The target is the beta subunit of urease from Actinomycetes, and the binder is a 64-residue minibinder. The site is an exposed target strand together with the strands and loops beside it.

Target sequence: MTGVPLSPLVGPVGEVVVGAEPVVVATGDRPTARVRVENTSEWPVVITSHFHFFEANRRLRFDRAAAFGLHLDLPAGSSARFDPGETREVELVGYAGARALHGFNGLTNAVLGTGEELERQRAAAVARARAAGFLDVPTDDTPTDDTDR

Starting binder sequence: SDDPDSVWGVAEDDGELHMQLIKKEGRRLRVSQAIVPNKDPFTARRLSPNEIEVRSGRKTYRLR

Predicted starting complex, target first:
Amino acid sequence: MTGVPLSPLVGPVGEVVVGAEPVVVATGDRPTARVRVENTSEWPVVITSHFHFFEANRRLRFDRAAAFGLHLDLPAGSSARFDPGETREVELVGYAGARALHGFNGLTNAVLGTGEELERQRAAAVARARAAGFLDVPTDDTPTDDTDR
Amino acid sequence: SDDPDSVWGVAEDDGELHMQLIKKEGRRLRVSQAIVPNKDPFTARRLSPNEIEVRSGRKTYRLR
Repeated sequence: MTGVPLSPLVGPVGEVVVGAEPVVVATGDRPTARVRVENTSEWPVVITSHFHFFEANRRLRFDRAAAFGLHLDLPAGSSARFDPGETREVELVGYAGARALHGFNGLTNAVLGTGEELERQRAAAVARARAAGFLDVPTDDTPTDDTDR
Repeated sequence: SDDPDSVWGVAEDDGELHMQLIKKEGRRLRVSQAIVPNKDPFTARRLSPNEIEVRSGRKTYRLR
């Protein structure tokens, strides 16, 4: 019974939003991020609303560090689909409450901290993701092509 | 093939457990999800390729 739009009934059709009603949802308590995601695989990937986006399928390429501790900013239970070769932008938002994350691709398995602890958790998880071949964006320290003299 | 075609995860967000299992079945994806209220610590594990178990307090949830 699920009417998932298979094709890109694209077009911001039913999306045409809310009129100019001044509806501003100020949720400044939670961190947010917008990341550009490329599905480099030959298979579709579906990510549900509360999946820890940092740990999304290793063939998805995006700024993973920016996604740590965040999930898709979609209604609970909904999802986003990335078709083979597709690139699209998604909005992410932080977990609240106990912020316990377990499973996924095993890169976290923790209760998320705050401040300095969170930054340590992020750095350690990024290192694990890269070692396990999870695609990421180049950093300012982007490795060279190893052709230095 | 060995492509990642099945993944699970459990996240607590704002007093709820969000449980998910996403499977590739042929050329289709099957998404199984459950959201339940939760105030206790929880543990979670995969029981089989198509099932996870989540325990919290005296409650046990299974998602397929």

All structures and binding outcomes described here come from computation, and none has been measured.

At the start, the binder's first strand pairs with the target: Trp8, Val10 and Glu12 form backbone hydrogen bonds with target Phe104, His102 and Ala100, respectively. Binder Asp13 and Asp14 both make salt bridges to target Arg30, while the second and third strands lie against target Val46, Thr48, His50 and Gly77. Each round makes one or more replacements in the running best, which is initially this starting binder.

Round 1 makes the replacements Ile22Gln, in the second strand, and Asn50Asp, in a loop. The result is expected to be a stronger binder and becomes the running best. Like the isoleucine, Gln22 only grazes target Val46 and Thr48, though it also reaches Phe51. Binder position 50 makes no lasting contact either way. The binder shifts and its Gln20 loses a hydrogen bond, so the contacts do not explain the gain.

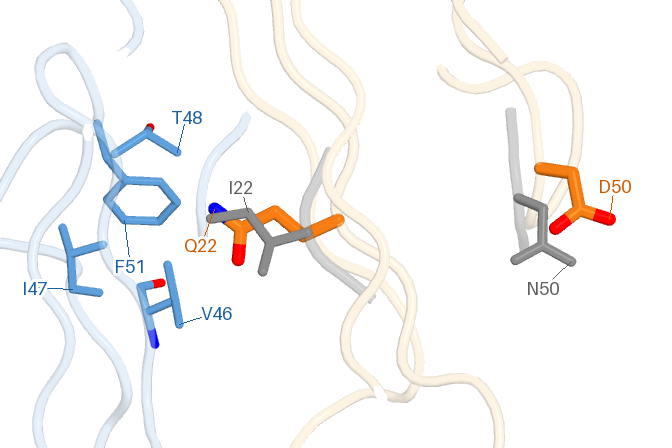
Ile22Gln and Asn50Asp with target Val46, Thr48 and Phe51, showing old side chains in gray, new ones in orange and target residues in blue. In every panel, a dashed line is a polar contact in that particular model; the text goes by what most predictions agree on, which may be fewer bonds.

Round 2 tries Asp3Leu and Asp13Gln, and a far weaker binder is expected. Loop residue Asp3 had paired with target Arg58, while Asp13 had paired with target Arg30 and hydrogen-bonded to His50 and the Ala96 backbone. The variant cannot be placed reliably on the target. Removing two negative charges that face arginines is a plausible cause, but their shares cannot be separated.

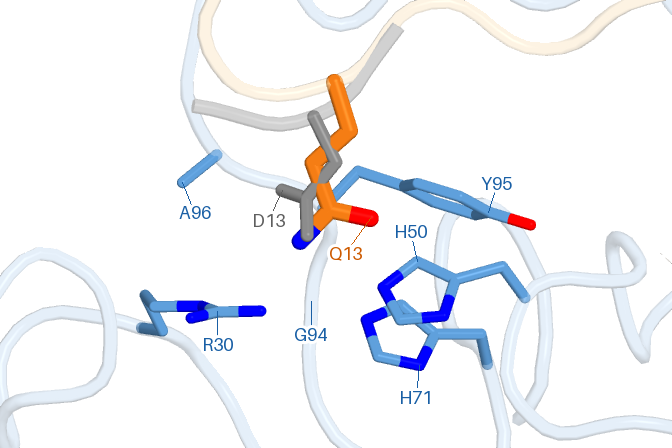
Asp13Gln with target Arg30, His50, His71, Tyr95 and Ala96.

Ala11Gly and Gln20Glu follow in round 3, giving what is expected to be a much weaker binder. Ala11 rests its methyl group on target Tyr95 and Phe104, whereas glycine hardly reaches the surface and generally favors strands less. Glu20 keeps the hydrogen bond to target Thr48 but brings a charge with it. Either change could be responsible.

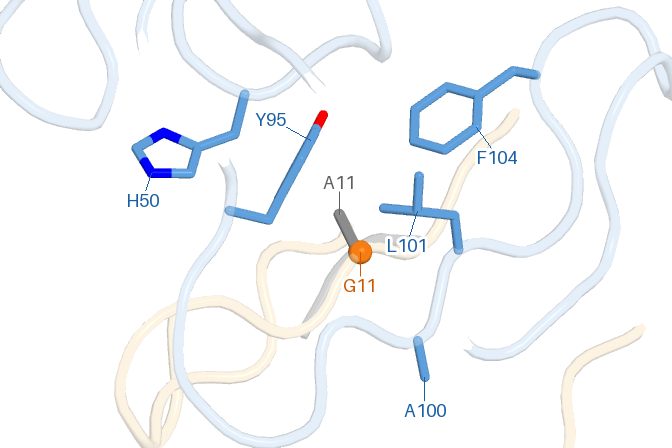
Ala11Gly with target Tyr95, Ala100, Leu101 and Phe104.

Round 4 tests Leu29Glu alone, in the third strand. This design is expected to be a stronger binder, and it is carried forward. Leucine had packed against target Val46, while glutamate only brushes Pro44 and Val46. Binder Gln22, however, gains a hydrogen bond to the target's Val46 backbone, so the benefit may be indirect.

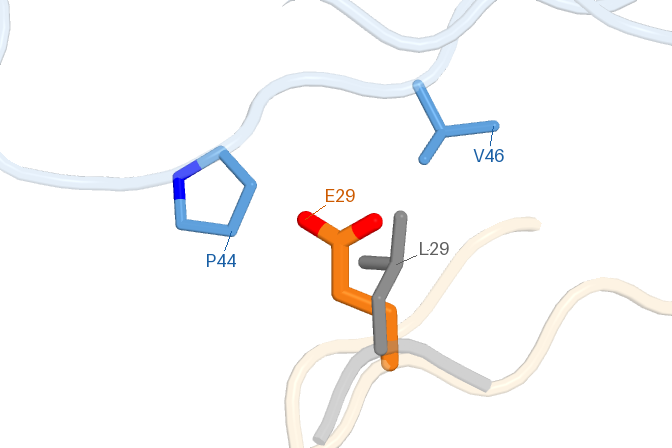
Leu29Glu beside target Pro44 and Val46.

With Trp8Arg and Asp14Asn, the round 5 design is expected to be a far weaker binder. Both positions keep their backbone hydrogen bonds, but arginine loses the tryptophan's packing on target His102 and Gly103, and neutral asparagine loses the salt bridge to target Arg30. The binder also shifts. Backbone pairing seems unable to make up for what the side chains supplied.

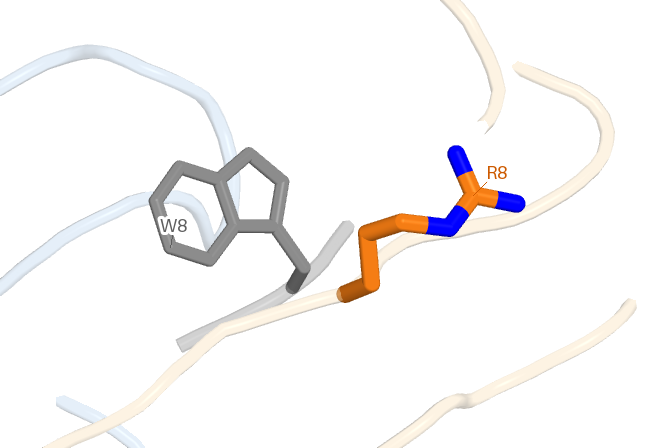
Trp8Arg, with the old binder overlaid on the new pose.

Round 6 reverses a charge with Glu29Arg. The variant is expected to bind about as well as the running best, so Glu29 stays. Arginine finds no stable partner, and the bond from binder Gln22 to target Val46 disappears. This suggests that neither that bond nor the negative charge fully explains round 4.

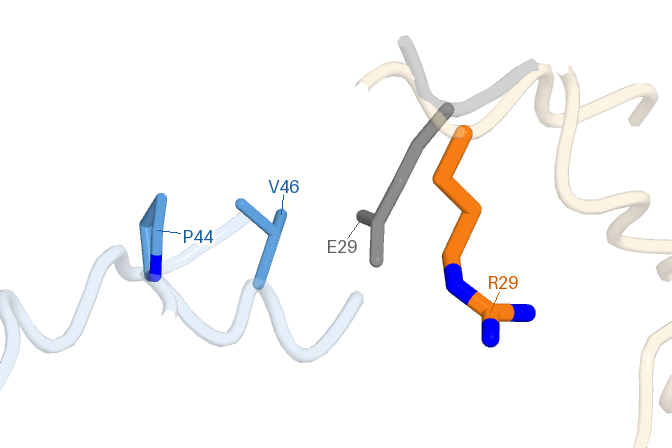
Glu29Arg beside target Pro44 and Val46.

In round 7 the single replacement is Asp13Ile, and the expectation is a much weaker binder. Isoleucine lies against target His50 and Ala76 but cannot reproduce the aspartate's salt bridge to Arg30 or its hydrogen bonds. The binder moves, and its Trp8 loses its packing. This polar part of the target appears to need a charged hydrogen-bond acceptor, which would also fit round 2.

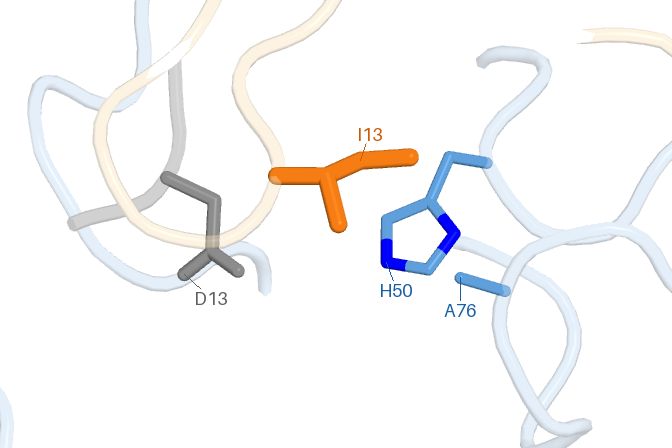
Asp13Ile with target His50 and Ala76, the old binder overlaid on the new pose.

Round 8 combines Glu12Asn with Val31Ile. Expected to be a stronger binder, this design becomes the running best. Asn12 gives up the glutamate's hydrogen bonds to the backbone of target Ala98 and Arg99 but keeps the strand pairing. In the third strand, Ile31 packs against target Val46 and Thr48, where valine had only grazed Thr48. The extra carbon may improve the fit, although neither replacement is tested alone.

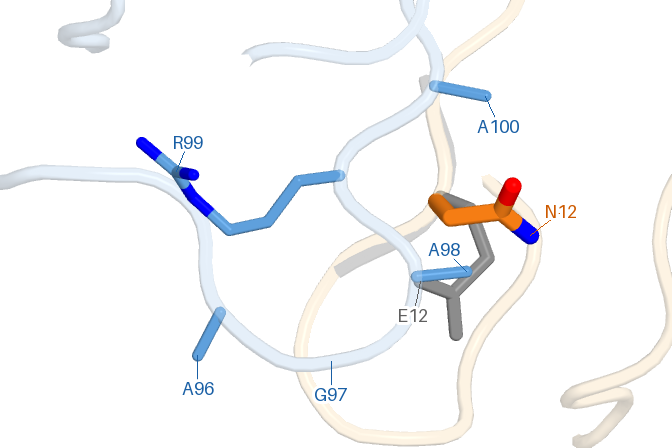
Glu12Asn along target residues Ala96 to Ala100.

Round 9 pairs Gln20Asp with Ile31Val, and the product is expected to be a far weaker binder. Asp20 still hydrogen-bonds to target Thr48 but no longer packs against it, while Val31 keeps both of the isoleucine's partners. Binder Asp3 and Gln33 also lose polar contacts. Together with round 3, this hints that an acid suits position 20 poorly, though both rounds include another change.

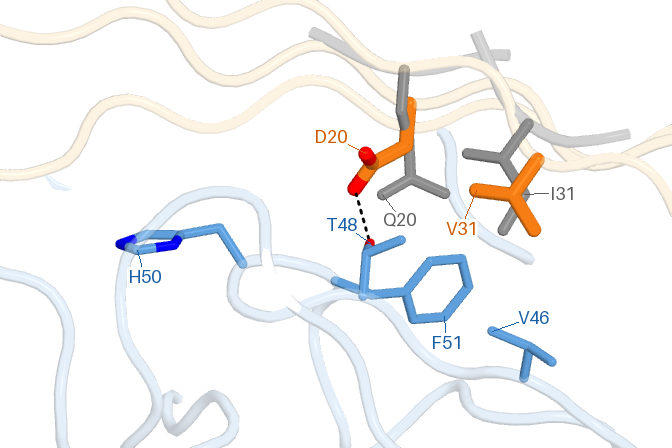
Ile31Val and Gln20Asp with target Val46, Thr48, His50 and Phe51.

Round 10 brings Asp14Glu, Gln33His and Lys39Ala. A weaker binder is expected. Glu14 keeps the salt bridge to target Arg30 and adds packing, and loop residue Lys39 had little contact to lose. His33 still touches target Gly77 but lacks the glutamine's hydrogen bond to its backbone. That loss, or the accompanying shift of the binder, may outweigh the added packing.

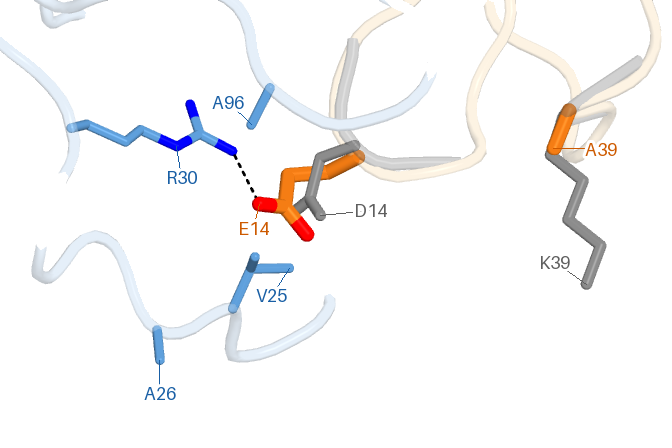
Asp14Glu and Lys39Ala with target Val25, Arg30 and Ala96, the old binder overlaid on the new pose.

Ile31Leu and Gln33Asn, in round 11, are expected to make a weaker binder. Leucine retains target Thr48 but loses Val46. Asparagine, one carbon shorter than glutamine, scarcely reaches target Gly77 and forms no hydrogen bond there. Reach at position 33 may therefore matter, though contacts elsewhere are lost too.

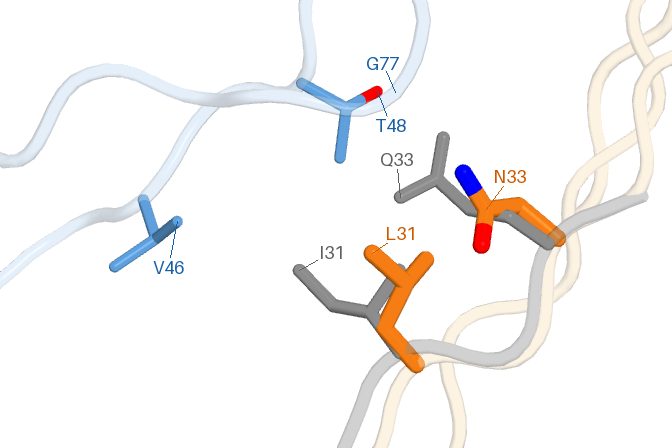
Gln33Asn and Ile31Leu with target Val46, Thr48 and Gly77.

Round 12 introduces Gln22Ile, Lys24Arg and Phe42Ala. The design is expected to be a stronger binder, and all three are kept. The restored Ile22 trades a hydrogen bond to target Val46 for hydrophobic contact with Phe51. Position 24 stays clear of the target. Loop residue Ala42 gives up most of the phenylalanine's contact with target Ala100 and His102, but binder Asn12 and Val10 now pack there. Removing the ring may let the first strand settle closer, but no single replacement can be credited.

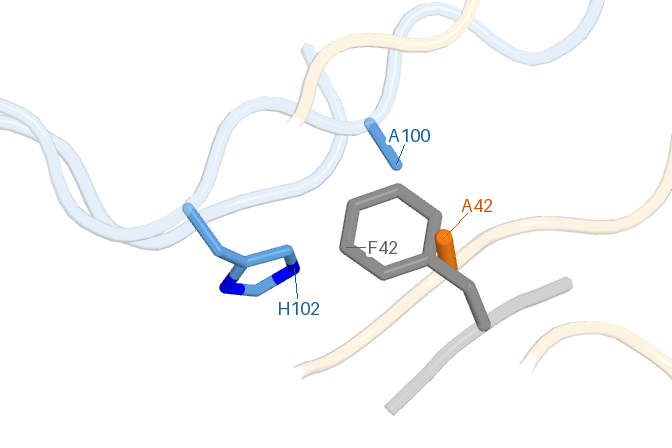
Phe42Ala beside target Ala100 and His102.

Round 13 applies Val10Leu, Arg24Lys and Ile31Leu. Expected binding is essentially unchanged, and the running best stands. Leu10 keeps its backbone bond to target His102 but loses the packing, Lys24 remains free, and Leu31 still meets target Thr48. Although the binder shifts and sheds some hydrogen bonds, these conservative changes seem tolerated together.

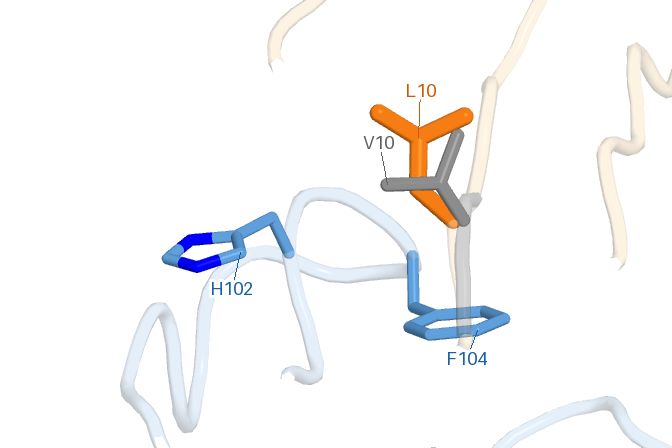
Val10Leu with target His102 and Phe104.

For round 14, Trp8Tyr joins Asn12Asp, and the pair is expected to yield a far weaker binder. The smaller tyrosine ring touches target Gly103 but not His102, and the binder moves. Asp12 keeps the asparagine's contacts with target Ala98 and Ala100. Reduced ring coverage is a possible cause, though the new charge may also contribute.

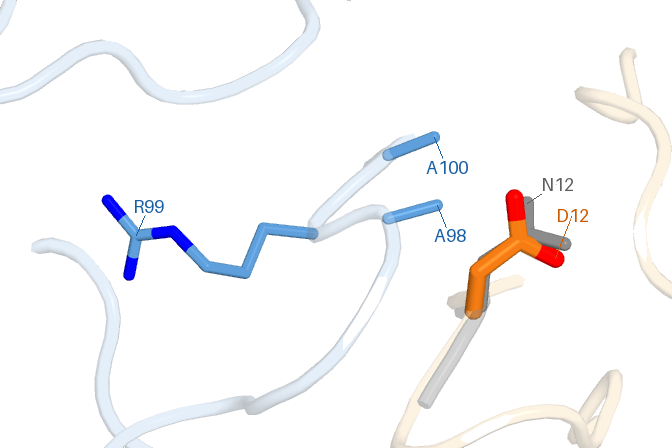
Asn12Asp with target Ala98, Arg99 and Ala100, the old binder overlaid on the new pose.

Round 15 makes Trp8Ile and Arg27Phe, and this variant is expected to be a weaker binder. Isoleucine preserves the backbone bond to target Phe104 but covers neither His102 nor Gly103. Loop residue Phe27 packs against target Trp43, which arginine had only skimmed. That new aromatic contact apparently does not compensate for the missing tryptophan.

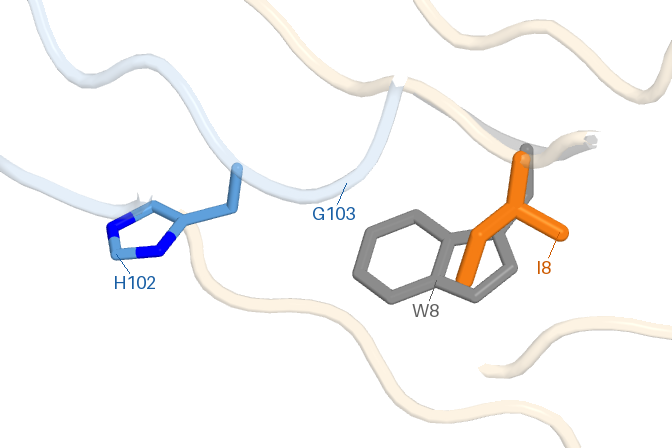
Trp8Ile beside target His102 and Gly103.

Val10Met and Asn12Leu make up round 16, with a much weaker binder expected. Both positions keep their contacts, and Leu12 even adds a backbone bond to target Arg99, so the local picture does not explain the drop. Elsewhere, binder Asp13 and His18 lose hydrogen bonds to target His71 and His50, but the same losses carry no evident cost in round 13.

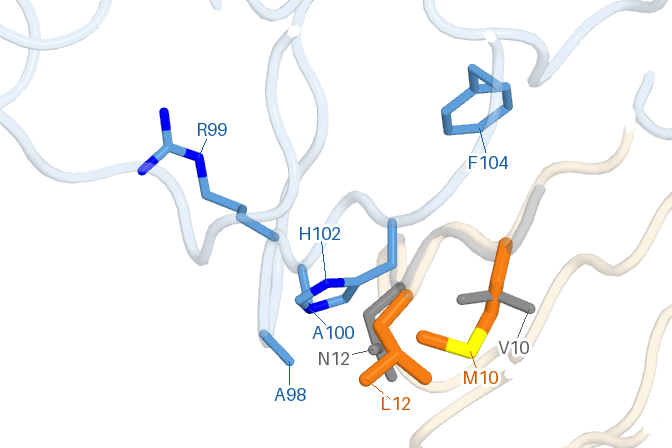
Asn12Leu and Val10Met with target Ala98, Arg99, Ala100, His102 and Phe104.

Round 17 tests His18Gln, in the second strand, which is expected to give a weaker binder. Glutamine still lies against target His50 but loses the histidine's hydrogen bond to it. As this is the only replacement, that bond or the fit of the ring probably matters.

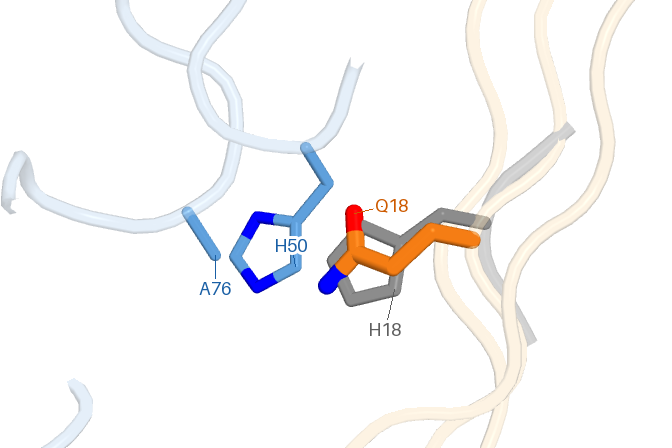
His18Gln with target His50 and Ala76.

The best design overall is the one from round 12, expected to be a far stronger binder than the start, with a confidently predicted interface. It carries Glu12Asn, Lys24Arg, Leu29Glu, Val31Ile, Phe42Ala and Asn50Asp, while position 22 is back to isoleucine.

Final binder sequence: SDDPDSVWGVANDDGELHMQLIKREGRRERISQAIVPNKDPATARRLSPDEIEVRSGRKTYRLR

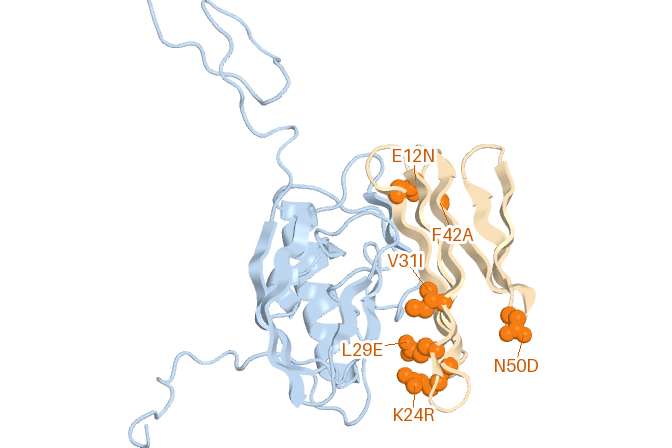
The whole final complex, with the target in pale blue, the binder in pale orange and side chains that differ from the start as orange spheres.

Against this target, the predictions favor a binder strand that pairs with target Ala100 to Phe104 and ends in acidic residues facing Arg30. The clearest side-chain preferences, each backed by a single replacement, are binder Asp13, which links target Arg30, His50 and His71, and binder His18, which also bonds to His50. Combined replacements suggest keeping tryptophan at binder position 8 to cover target His102 and Gly103, alanine at 11 against target Tyr95, and aspartate at 14. They also favor glutamines at 20 and 33 for hydrogen bonds to target Thr48 and Gly77.

Around this core, the favored binder has aliphatic side chains at 10, 22 and 31, asparagine at 12, a small residue at 42, and a charged residue in place of leucine at 29. The predictions argue against removing the charge at 13 and, less certainly, against smaller side chains at 8, glycine at 11, acids at 20, a shorter amide at 33, and methionine at 10 combined with leucine at 12.